Side-chain swaps in a minibinder against a Nocardioides DUF6318 family protein

The starting design was a 76-residue, three-helix minibinder modelled against a DUF6318 family protein from Nocardioides. All structures and binding outcomes were computed, and none was tested by experiment.

Target sequence: MTHLRLAALLAAAALLAAGCSDDDPKPRVDPTPSASPSESPTPTQASSPAVSPSPATAVEAVRLWVRERNIALGSGKTGPLRDLTSPGCSSCEPYIDLIEDVYRAGGRYETTGWTVDNARELKPFEVTAAVTMNGGTMFASADASPDEYAEDKAIFRFRLKAAGGKTKVVFIGLVR

Starting binder sequence: MTRRELREELHRKMRRNVKKFDEKMRAERARLEAAGEATPEAIAEAYARLREEAKKELLASLTEEELALYRRMPAF

Backbone model:
């Protein structure tokens, strides 16, 4: 029996030292004397917002989701993106499925994907993001002609849910 | 039709398709539960099947211009 031809999928793309740096962070402690940072006067700092699902946390979840989607566009590997996405987010599926379908057909994208120009949490766990959708080229299959497309802009609304120590996208929709 | 109008129409079709999928999946889950067959495997199979059907329905509902835009959706 000759099942030699299965899944000769070589994991040759191990060269990913292009870590988006994950080490940013510490310097954001500002017990500094510049005590009049220009933030709201409410004692929001009274509790440690770094732990709760604060506005910065929801906005960061959206930025991370977009970053992982950009990575998926360039590699076809959607696992990390799906890890940031609720399994029941049916509105998310088109934004992920199309990438998987193109790569499954032997195609690819050559693009930097989305740039988040601005993102604001207008209600708890609901983020409005203005994005630039960078131009690029899509190859629908291994033998397809290049399909070049121009940059565009859009505004999306995301809803998120915190569960199990993770914040995941449960909804994405075009606002305009 | 302008590019903005084309994009809005595509997304309206996508939202309608997602809503219909959600209704079908909710009904199928309820059917499996009532029959005592709502195992994780059966639910996952129903989800996969209904999602494929929904995708085919969406693509069939698109004009050529909308389909071209849809295939570029990672870019917009």
């Amino acid at each position: 029996m000759t099942h030699l031809r299965l899944a000769a999928l070589l994991a040759a793309a191990a060269l990913l030292a292009a870590g988006c740096s994950d080490d940013d962070p510490k310097p954001r402690v500002d017990p500094t004397p510049s005590a009049s940072p220009s933030e709201s006067p409410t004692p929001t700092q009274a509790s440690s917002p770094a732990v709760s699902p604060s506005p910065a946390t929801a906005v960061e979840a959206v930025r991370l989701w977009v970053r992982e989607r950009n990575i998926a566009l360039g590699s076809g590997k959607t696992g990390p993106l799906r890890d940031l996405t609720s399994p029941g987010c049916s509105s998310c599926e088109p934004y992920i499925d199309l990438i998987e379908d193109v790569y499954r057909a032997g195609g690819r994208y050559e693009t930097t994907g989305w740039t988040v120009d601005n993102a604001r949490e207008l209600k708890p766990f609901e983020v409005t993001a203005a994005v630039t959708m960078n131009g690029g080229t899509m190859f629908a299959s291994a033998d397809a002609s290049p399909d070049e497309y121009a940059e565009d802009k859009a505004i999306f609304r995301f809803r998120l849910k915190a569960a199990g120590g993770k914040t995941k996208v449960v909804f994405i929709g075009l606002v305009r | 039709m302008t590019r903005r109008e084309l994009r809005e129409e595509l997304h309206r079709k996508m939202r309608r398709n997602v809503k219909k999928f959600d209704e079908k999946m909710r009904a199928e889950r309820a059917r499996l539960e009532a029959a005592g067959e709502a195992t994780p495997e059966a639910i996952a199979e129903a989800y996969a099947r209904l999602r494929e059907e929904a995708k085919k329905e969406l693509l069939a509902s698109l004009t050529e211009e909308e389909l071209a835009l849809y295939r570029r959706m990672p870019a917009f």

The binder's first helix ran from target Asp152 and Leu174 to target Ser90. Its second formed salt bridges with Glu93, Asp97 and Asp101 on a target helix. Its third helix and tail lay against target Leu98, Met133, Asp147 and Tyr149. Below, residues belong to the binder unless assigned to the target.

1. The swaps were methionine 14 to tyrosine, arginine 51 to lysine and arginine 71 to glutamate. Met14 had rested on target Pro94 and Tyr95, Arg51 had paired with target Glu93 and Asp97, and the Arg71 backbone had hydrogen-bonded to target Tyr109. The predicted effect was strongly detrimental. No reliable placement emerged, so the contacts offered no explanation, although an added glutamate may have suited this acidic surface poorly.

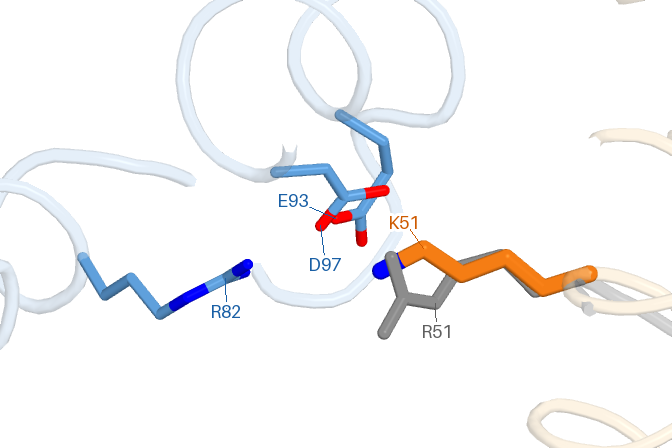
Arginine 51 to lysine, overlaid on the earlier pose near target Arg82, Glu93 and Asp97, with the old side chain gray, the new orange and target residues blue. Dashes in these pictures mark polar contacts in a single prediction; only those that persist from model to model count as bonds in the text.

2. Arginine 3 was changed to lysine, arginine 7 to leucine and tyrosine 47 to alanine. Both arginines had paired with target Asp152, and Arg7 had also met target Leu174 and the Lys153 backbone. Tyr47 had grazed target Pro87, Ser90 and Glu93. Predicted binding was weaker than for the starting design. In a shifted pose, Lys3 kept its salt bridge, Ala47 made no lasting contact and Leu7 retained only target Leu174. Losing the polar bonds of Arg7 was a plausible cost.

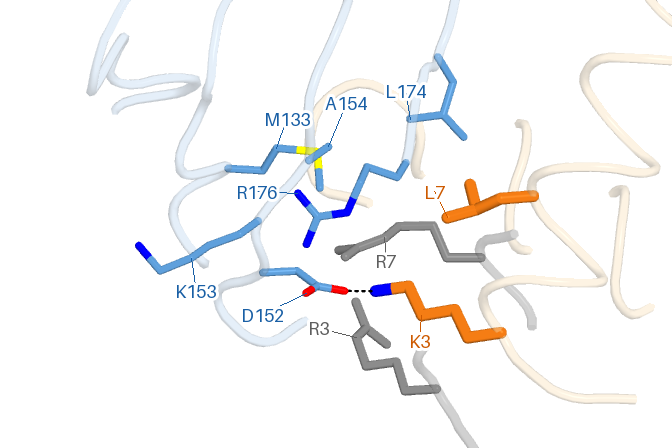
Arginine 7 to leucine and arginine 3 to lysine, near target Asp152, Lys153 and Leu174.

3. This design changed arginine 3 to phenylalanine, histidine 11 to aspartate and arginine 51 to proline. The arginines had supplied salt bridges, and His11 had leaned on target Leu174. Set against the start, it was a far weaker predicted binder. It could not be placed with confidence; removing charge pairs and putting proline inside a helix were both possible causes.

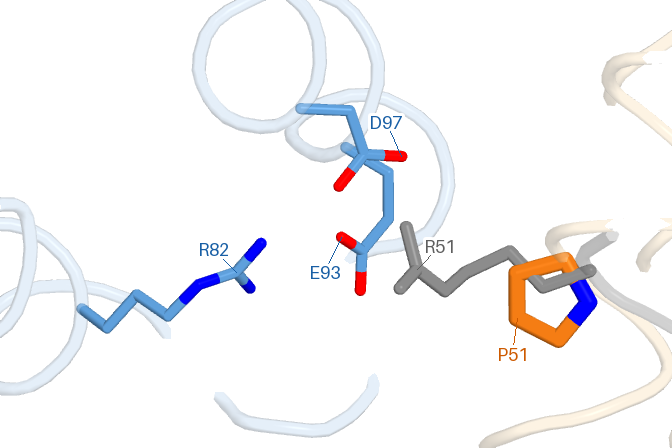
Arginine 51 to proline, overlaid on the earlier pose near target Arg82, Glu93 and Asp97.

4. The next swaps were lysine 55 to alanine, tyrosine 70 to tryptophan and phenylalanine 76 to leucine. The old residues had met target Asp101, Leu98 and Met133, respectively. Together the swaps sharply reduced predicted binding. Without a dependable pose, the loss of the Lys55 salt bridge could not be separated from the altered hydrophobic shapes.

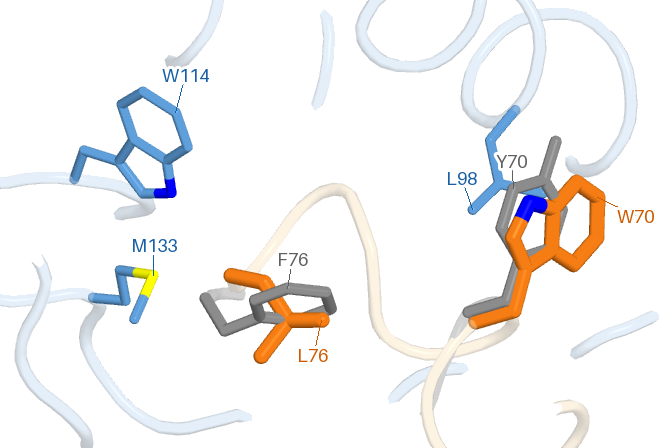
Phenylalanine 76 to leucine and tyrosine 70 to tryptophan, overlaid on the earlier pose near target Leu98, Trp114 and Met133.

5. Arginine 72 went to glutamate, proline 74 to methionine and alanine 75 to asparagine. Arg72 had engaged target Asp147 and Tyr149, Pro74 had met target Leu98 and Trp114, and Ala75 had brushed target Trp114 and Met133. Following these swaps, the binder was expected to hold the target much less tightly. Its placement was uncertain, but Glu72 could have turned attraction to target Asp147 into repulsion.

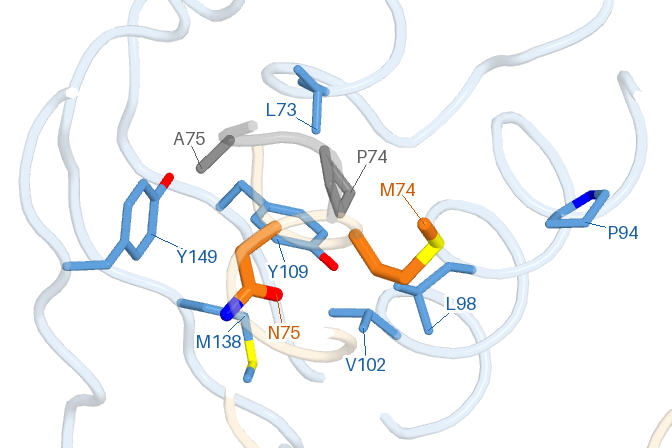
Proline 74 to methionine and alanine 75 to asparagine, overlaid on the earlier pose near target Leu98, Tyr109 and Tyr149.

6. The binder was altered by arginine 4 to glutamine, valine 18 to threonine and proline 74 to glycine. Arg4 had lacked a stable partner, Val18 had covered target Ser90 and Ser91, and Pro74 had touched target Leu98 and bonded through its backbone to target Trp114. The modelled grip tightened, making this the best design so far. Gln4 skimmed target Arg176, Thr18 stayed on the serines, and the Gly74 backbone hydrogen-bonded to target Arg69. Glycine's flexibility may have let the tail settle into the shifted pose, although no swap was isolated.

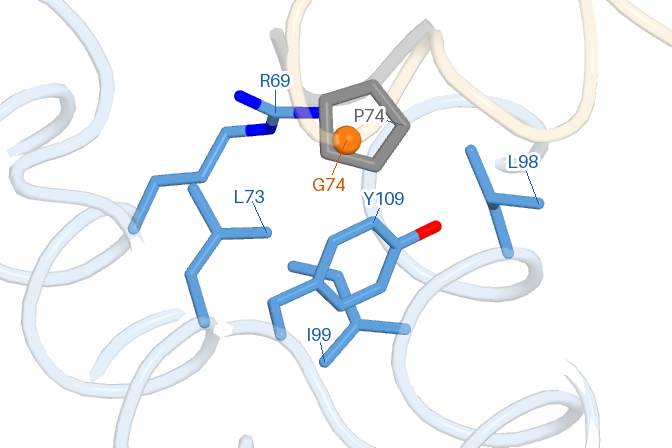
Proline 74 to glycine, near target Arg69, Leu98 and Tyr109.

7. Building on design 6, alanine 44 became glutamate, glycine 74 methionine and alanine 75 glycine. Ala44 had made no steady contact, Gly74 had bonded to target Arg69, and Ala75 had lightly touched target Met133 and Tyr149. The computed effect was detrimental. Glu44 found no partner, the Gly75 backbone bonded to target Tyr109, and Met74 lay against target Pro94, Tyr95 and Leu98. The pose moved, and the Arg69 bond and Tyr70's contact with target Leu98 disappeared, suggesting that methionine displaced useful interactions.

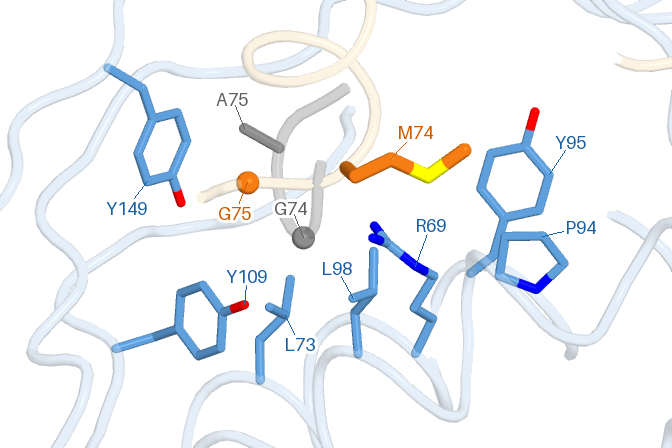
Glycine 74 to methionine and alanine 75 to glycine, near target Arg69, Tyr95, Leu98 and Tyr109.

8. The swaps were aspartate 22 to glutamate, tyrosine 47 to arginine and arginine 72 to tyrosine. Asp22 had hydrogen-bonded to target Ser90, Tyr47 to target Glu93 and the Pro87 backbone, and Arg72 had engaged target Asp147 and Tyr149. Predicted binding was much weaker than for design 6. Glu22 and Arg47 made only glancing contacts, while Tyr72 replaced the salt bridge to target Asp147 with a hydrogen bond. These weakened polar links probably contributed.

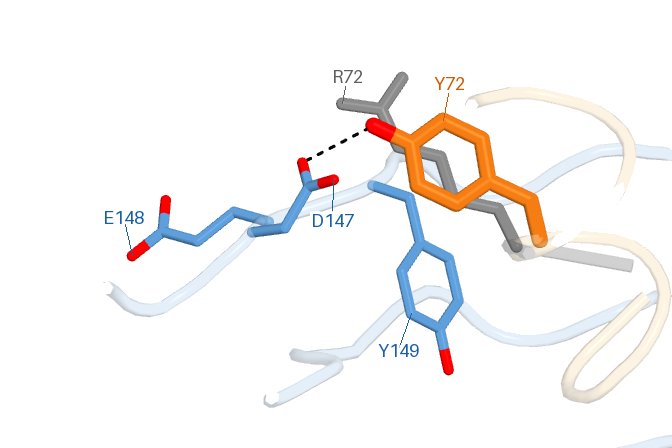
Arginine 72 to tyrosine, with the old binder overlaid on the new pose, near target Asp147, Glu148 and Tyr149.

9. This design changed phenylalanine 21 to serine, arginine 71 to valine and phenylalanine 76 to tryptophan. Phe21 had covered target Ser90, the Arg71 backbone had bonded to target Tyr109, and Phe76 had grazed target Tyr95, Met133 and Phe156. Against design 6, it was a weaker predicted binder. Trp76 rested on target Met133 and made backbone bonds to target Arg69 and Trp114, but Ser21 and Val71 scarcely reached the target. The pose shifted and Tyr47 lost target Glu93, so the losses may have outweighed the tail's gains.

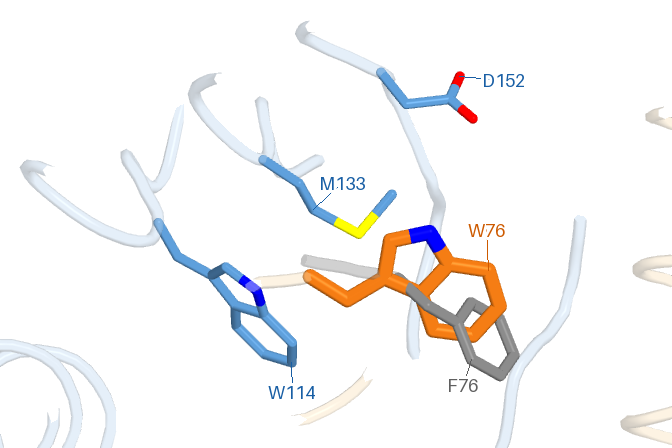
Phenylalanine 76 to tryptophan, with the old binder overlaid on the new pose, near target Trp114, Met133 and Asp152.

10. Threonine 18 was changed to aspartate, tyrosine 47 to arginine and phenylalanine 76 to glutamine. Thr18 had sat on target Ser90 and Ser91, Tyr47 had bonded to target Pro87 and Glu93, and Phe76 had been loosely engaged. These swaps boosted predicted binding, giving the best design so far. Asp18 hydrogen-bonded to target Ser90, and Arg47 lay against target Pro87. Gln76 rested on target Met133 and Tyr149 and bonded to the target Ala150 backbone, suggesting that an amide suited this partly polar site. The pose also shifted, bringing Tyr70 and Met73 onto target Pro94 and Lys55 to target Asp97.

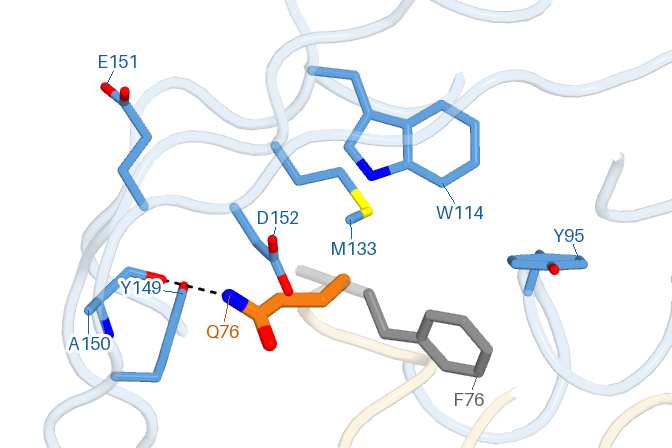
Phenylalanine 76 to glutamine, near target Met133, Tyr149 and Ala150.

11. From design 10, aspartate 18 went to glutamate, arginine 47 to glutamate and alanine 75 to serine. Asp18 had bonded to target Ser90, Arg47 had touched target Pro87, and Ala75 had nestled against target Tyr109 and Tyr149. The binder was then expected to hold far less tightly. Glu18 retained only target Ser91, and Ser75 bonded to target Tyr149 but left Tyr109. Glu47 still touched target Pro87, though its negative charge may have been unfavorable near the acidic helix.

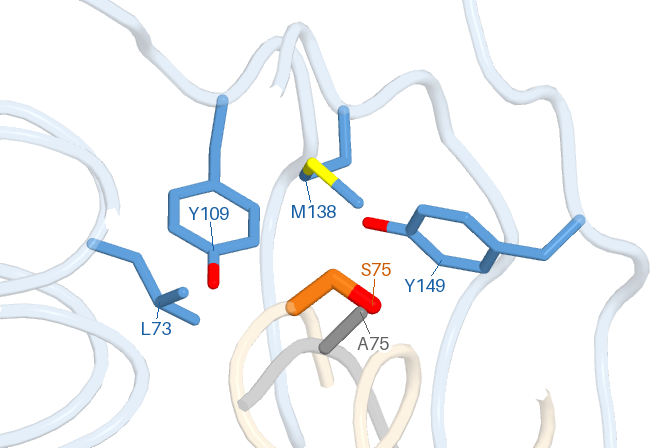
Alanine 75 to serine, near target Tyr109, Met138 and Tyr149.

12. The binder was altered by aspartate 18 to asparagine, phenylalanine 21 to leucine and glycine 74 to valine. Asp18 and Phe21 had met target Ser90, and Gly74 had bonded to target Arg69. The modelled grip loosened greatly relative to design 10. Leu21 stayed on target Ser90, while Asn18 touched it without hydrogen bonding. Val74 kept its backbone bond and reached target Tyr95 and Leu98, but Met73 lost target Pro94, possibly through crowding.

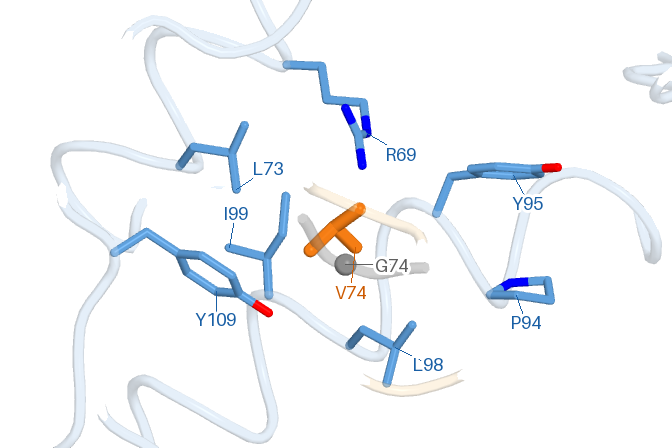
Glycine 74 to valine, near target Arg69, Pro94, Tyr95 and Leu98.

13. The swaps were lysine 19 to methionine, phenylalanine 21 to histidine and arginine 29 to lysine. Only Phe21 had made steady contact, with target Ser90. The computed effect was beneficial, and this became the best design so far. His21 only brushed that serine, and Met19 and Lys29 had no lasting partners. Asp22 regained its bond to target Ser90 and Arg72 settled against target Tyr149, but the contacts did not clearly explain the gain.

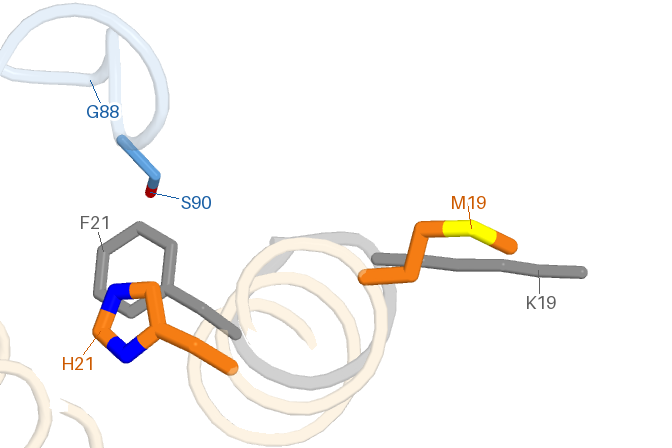
Phenylalanine 21 to histidine and lysine 19 to methionine, with target Gly88 and Ser90.

14. From design 13, arginine 47 became lysine, arginine 51 phenylalanine and methionine 73 phenylalanine. Both arginines had met target Pro87, Arg51 had paired with target Glu93, and Met73 had engaged target Arg69, Pro94 and Tyr95. Predicted binding was much weaker than for the best design so far. Lys47 bonded to the target Pro87 backbone and Phe73 added target Leu98, but Phe51 could form no salt bridge. Gln76 also lost target Tyr149 and Ala150, perhaps because the bulkier Phe73 disturbed the tail.

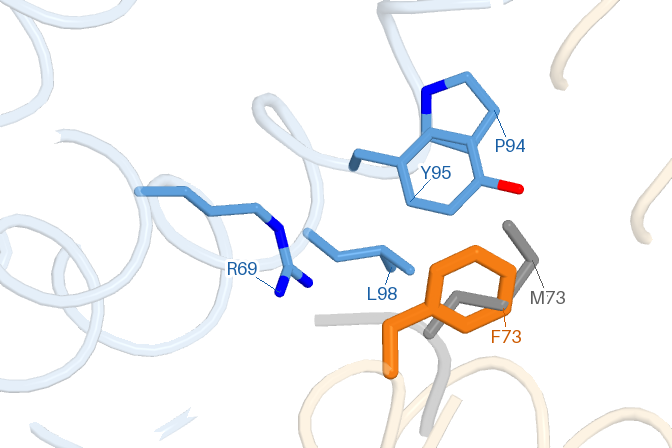
Methionine 73 to phenylalanine, near target Arg69, Pro94, Tyr95 and Leu98.

15. This design changed arginine 3 to asparagine, arginine 72 to glutamine and glutamine 76 to methionine. The arginines had paired with target Asp152 and Asp147, respectively, and Gln76 had met target Met133, Tyr149 and Ala150. Against design 13, it was a far weaker predicted binder. In a shifted pose, Asn3 disengaged, Gln72 hardly reached its partners and Met76 kept only target Met133. The lost salt bridges and hydrogen bond were likely costs.

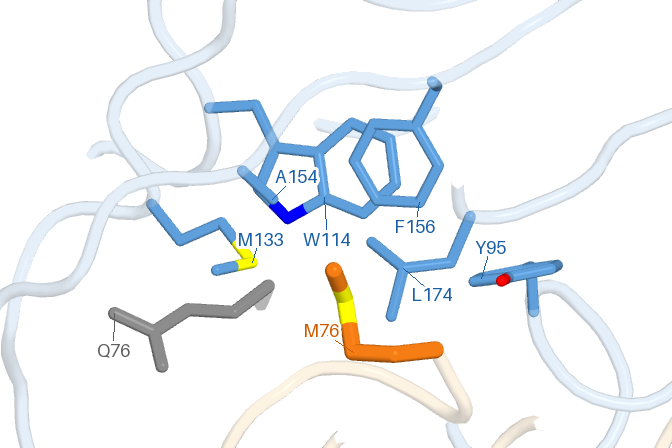
Glutamine 76 to methionine, with the old binder overlaid on the new pose, near target Tyr95, Trp114 and Met133.

16. Histidine 11 went to tyrosine, arginine 72 to asparagine and alanine 75 to phenylalanine. His11 had touched target Leu174, Arg72 target Asp147 and Tyr149, and Ala75 target Tyr109 and Tyr149. These swaps reduced predicted binding relative to design 13. Tyr11 added target Tyr95 and Phe156, and Phe75 spread to target Thr111, Gly135 and Gly136. However, the pose moved, Asn72 lacked the salt bridge and Gln76 lost target Tyr149 and Ala150. Broader aromatic contact apparently did not compensate.

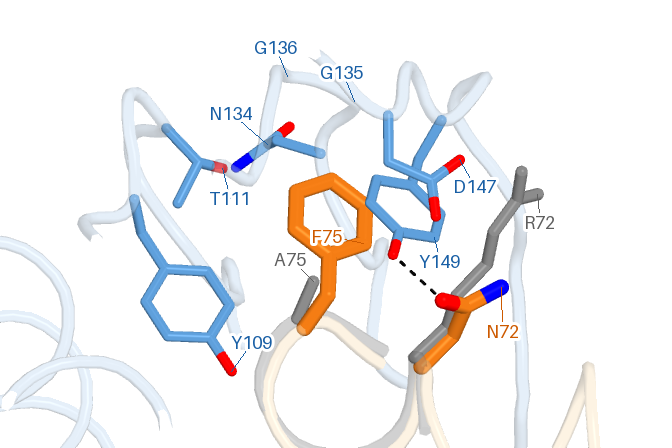
Alanine 75 to phenylalanine and arginine 72 to asparagine, near target Tyr109, Thr111, Asp147 and Tyr149.

17. The swaps were aspartate 18 to glutamate, aspartate 22 to histidine and glycine 74 to isoleucine. Both aspartates had met target Ser90, and Gly74 had bonded to target Arg69. The binder was expected to hold much less tightly than design 13. Glu18 bonded to target Ser90 and Ser91, while His22 disengaged. Ile74 kept its backbone bond and covered target Pro94, Tyr95 and Leu98. In the shifted pose, Tyr70 lost target Leu98, Met73 target Arg69 and Lys55 target Asp97, again suggesting that bulk at position 74 displaced other contacts.

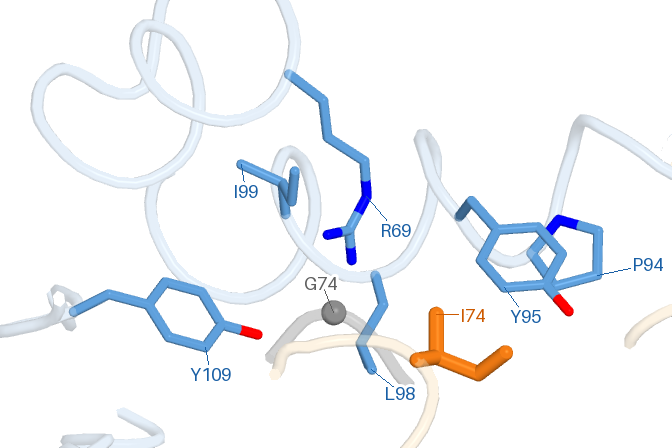
Glycine 74 to isoleucine, near target Arg69, Pro94, Tyr95 and Leu98.

Design 13 was the best overall, with a confidently modelled interface and far stronger predicted binding than the start. It carried Gln4, Asp18, Met19, His21, Lys29, Arg47, Gly74 and Gln76.

Final binder sequence: MTRQELREELHRKMRRNDMKHDEKMRAEKARLEAAGEATPEAIAEARARLREEAKKELLASLTEEELALYRRMGAQ

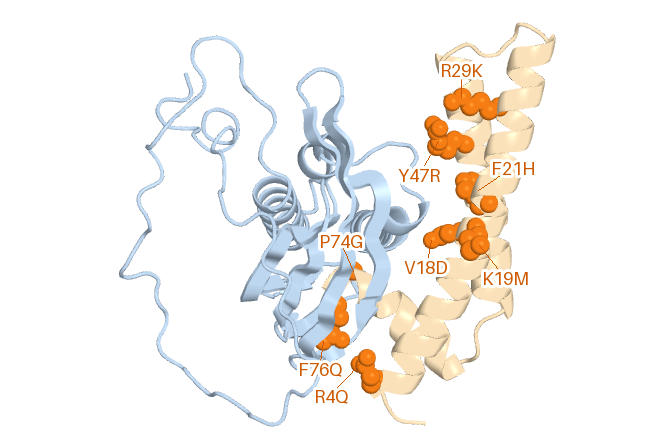
The final complex, with the target pale blue, the binder pale orange and side chains differing from the start as orange spheres.

Because swaps always came in groups, preferences at single positions remained inferences. The predictions favored positive side chains facing the target's acidic residues: Arg3 and Arg7 at Asp152, Arg51 at Glu93, Lys55 at Asp97 and Asp101, and Arg72 at Asp147. They favored aspartates at binder positions 18 and 22 beside target Ser90, and nonpolar contact from Met14, Tyr70 and Met73 around target Pro94, Tyr95 and Leu98. At the binder's end, they favored small residues, Gly74 by target Arg69 and Ala75 against target Tyr109 and Tyr149, followed by Gln76 bonding to the target Ala150 backbone. They disfavored removing salt bridges, lengthening Asp18 to glutamate and adding bulk at positions 73 to 75, even where the larger side chain touched more of the target.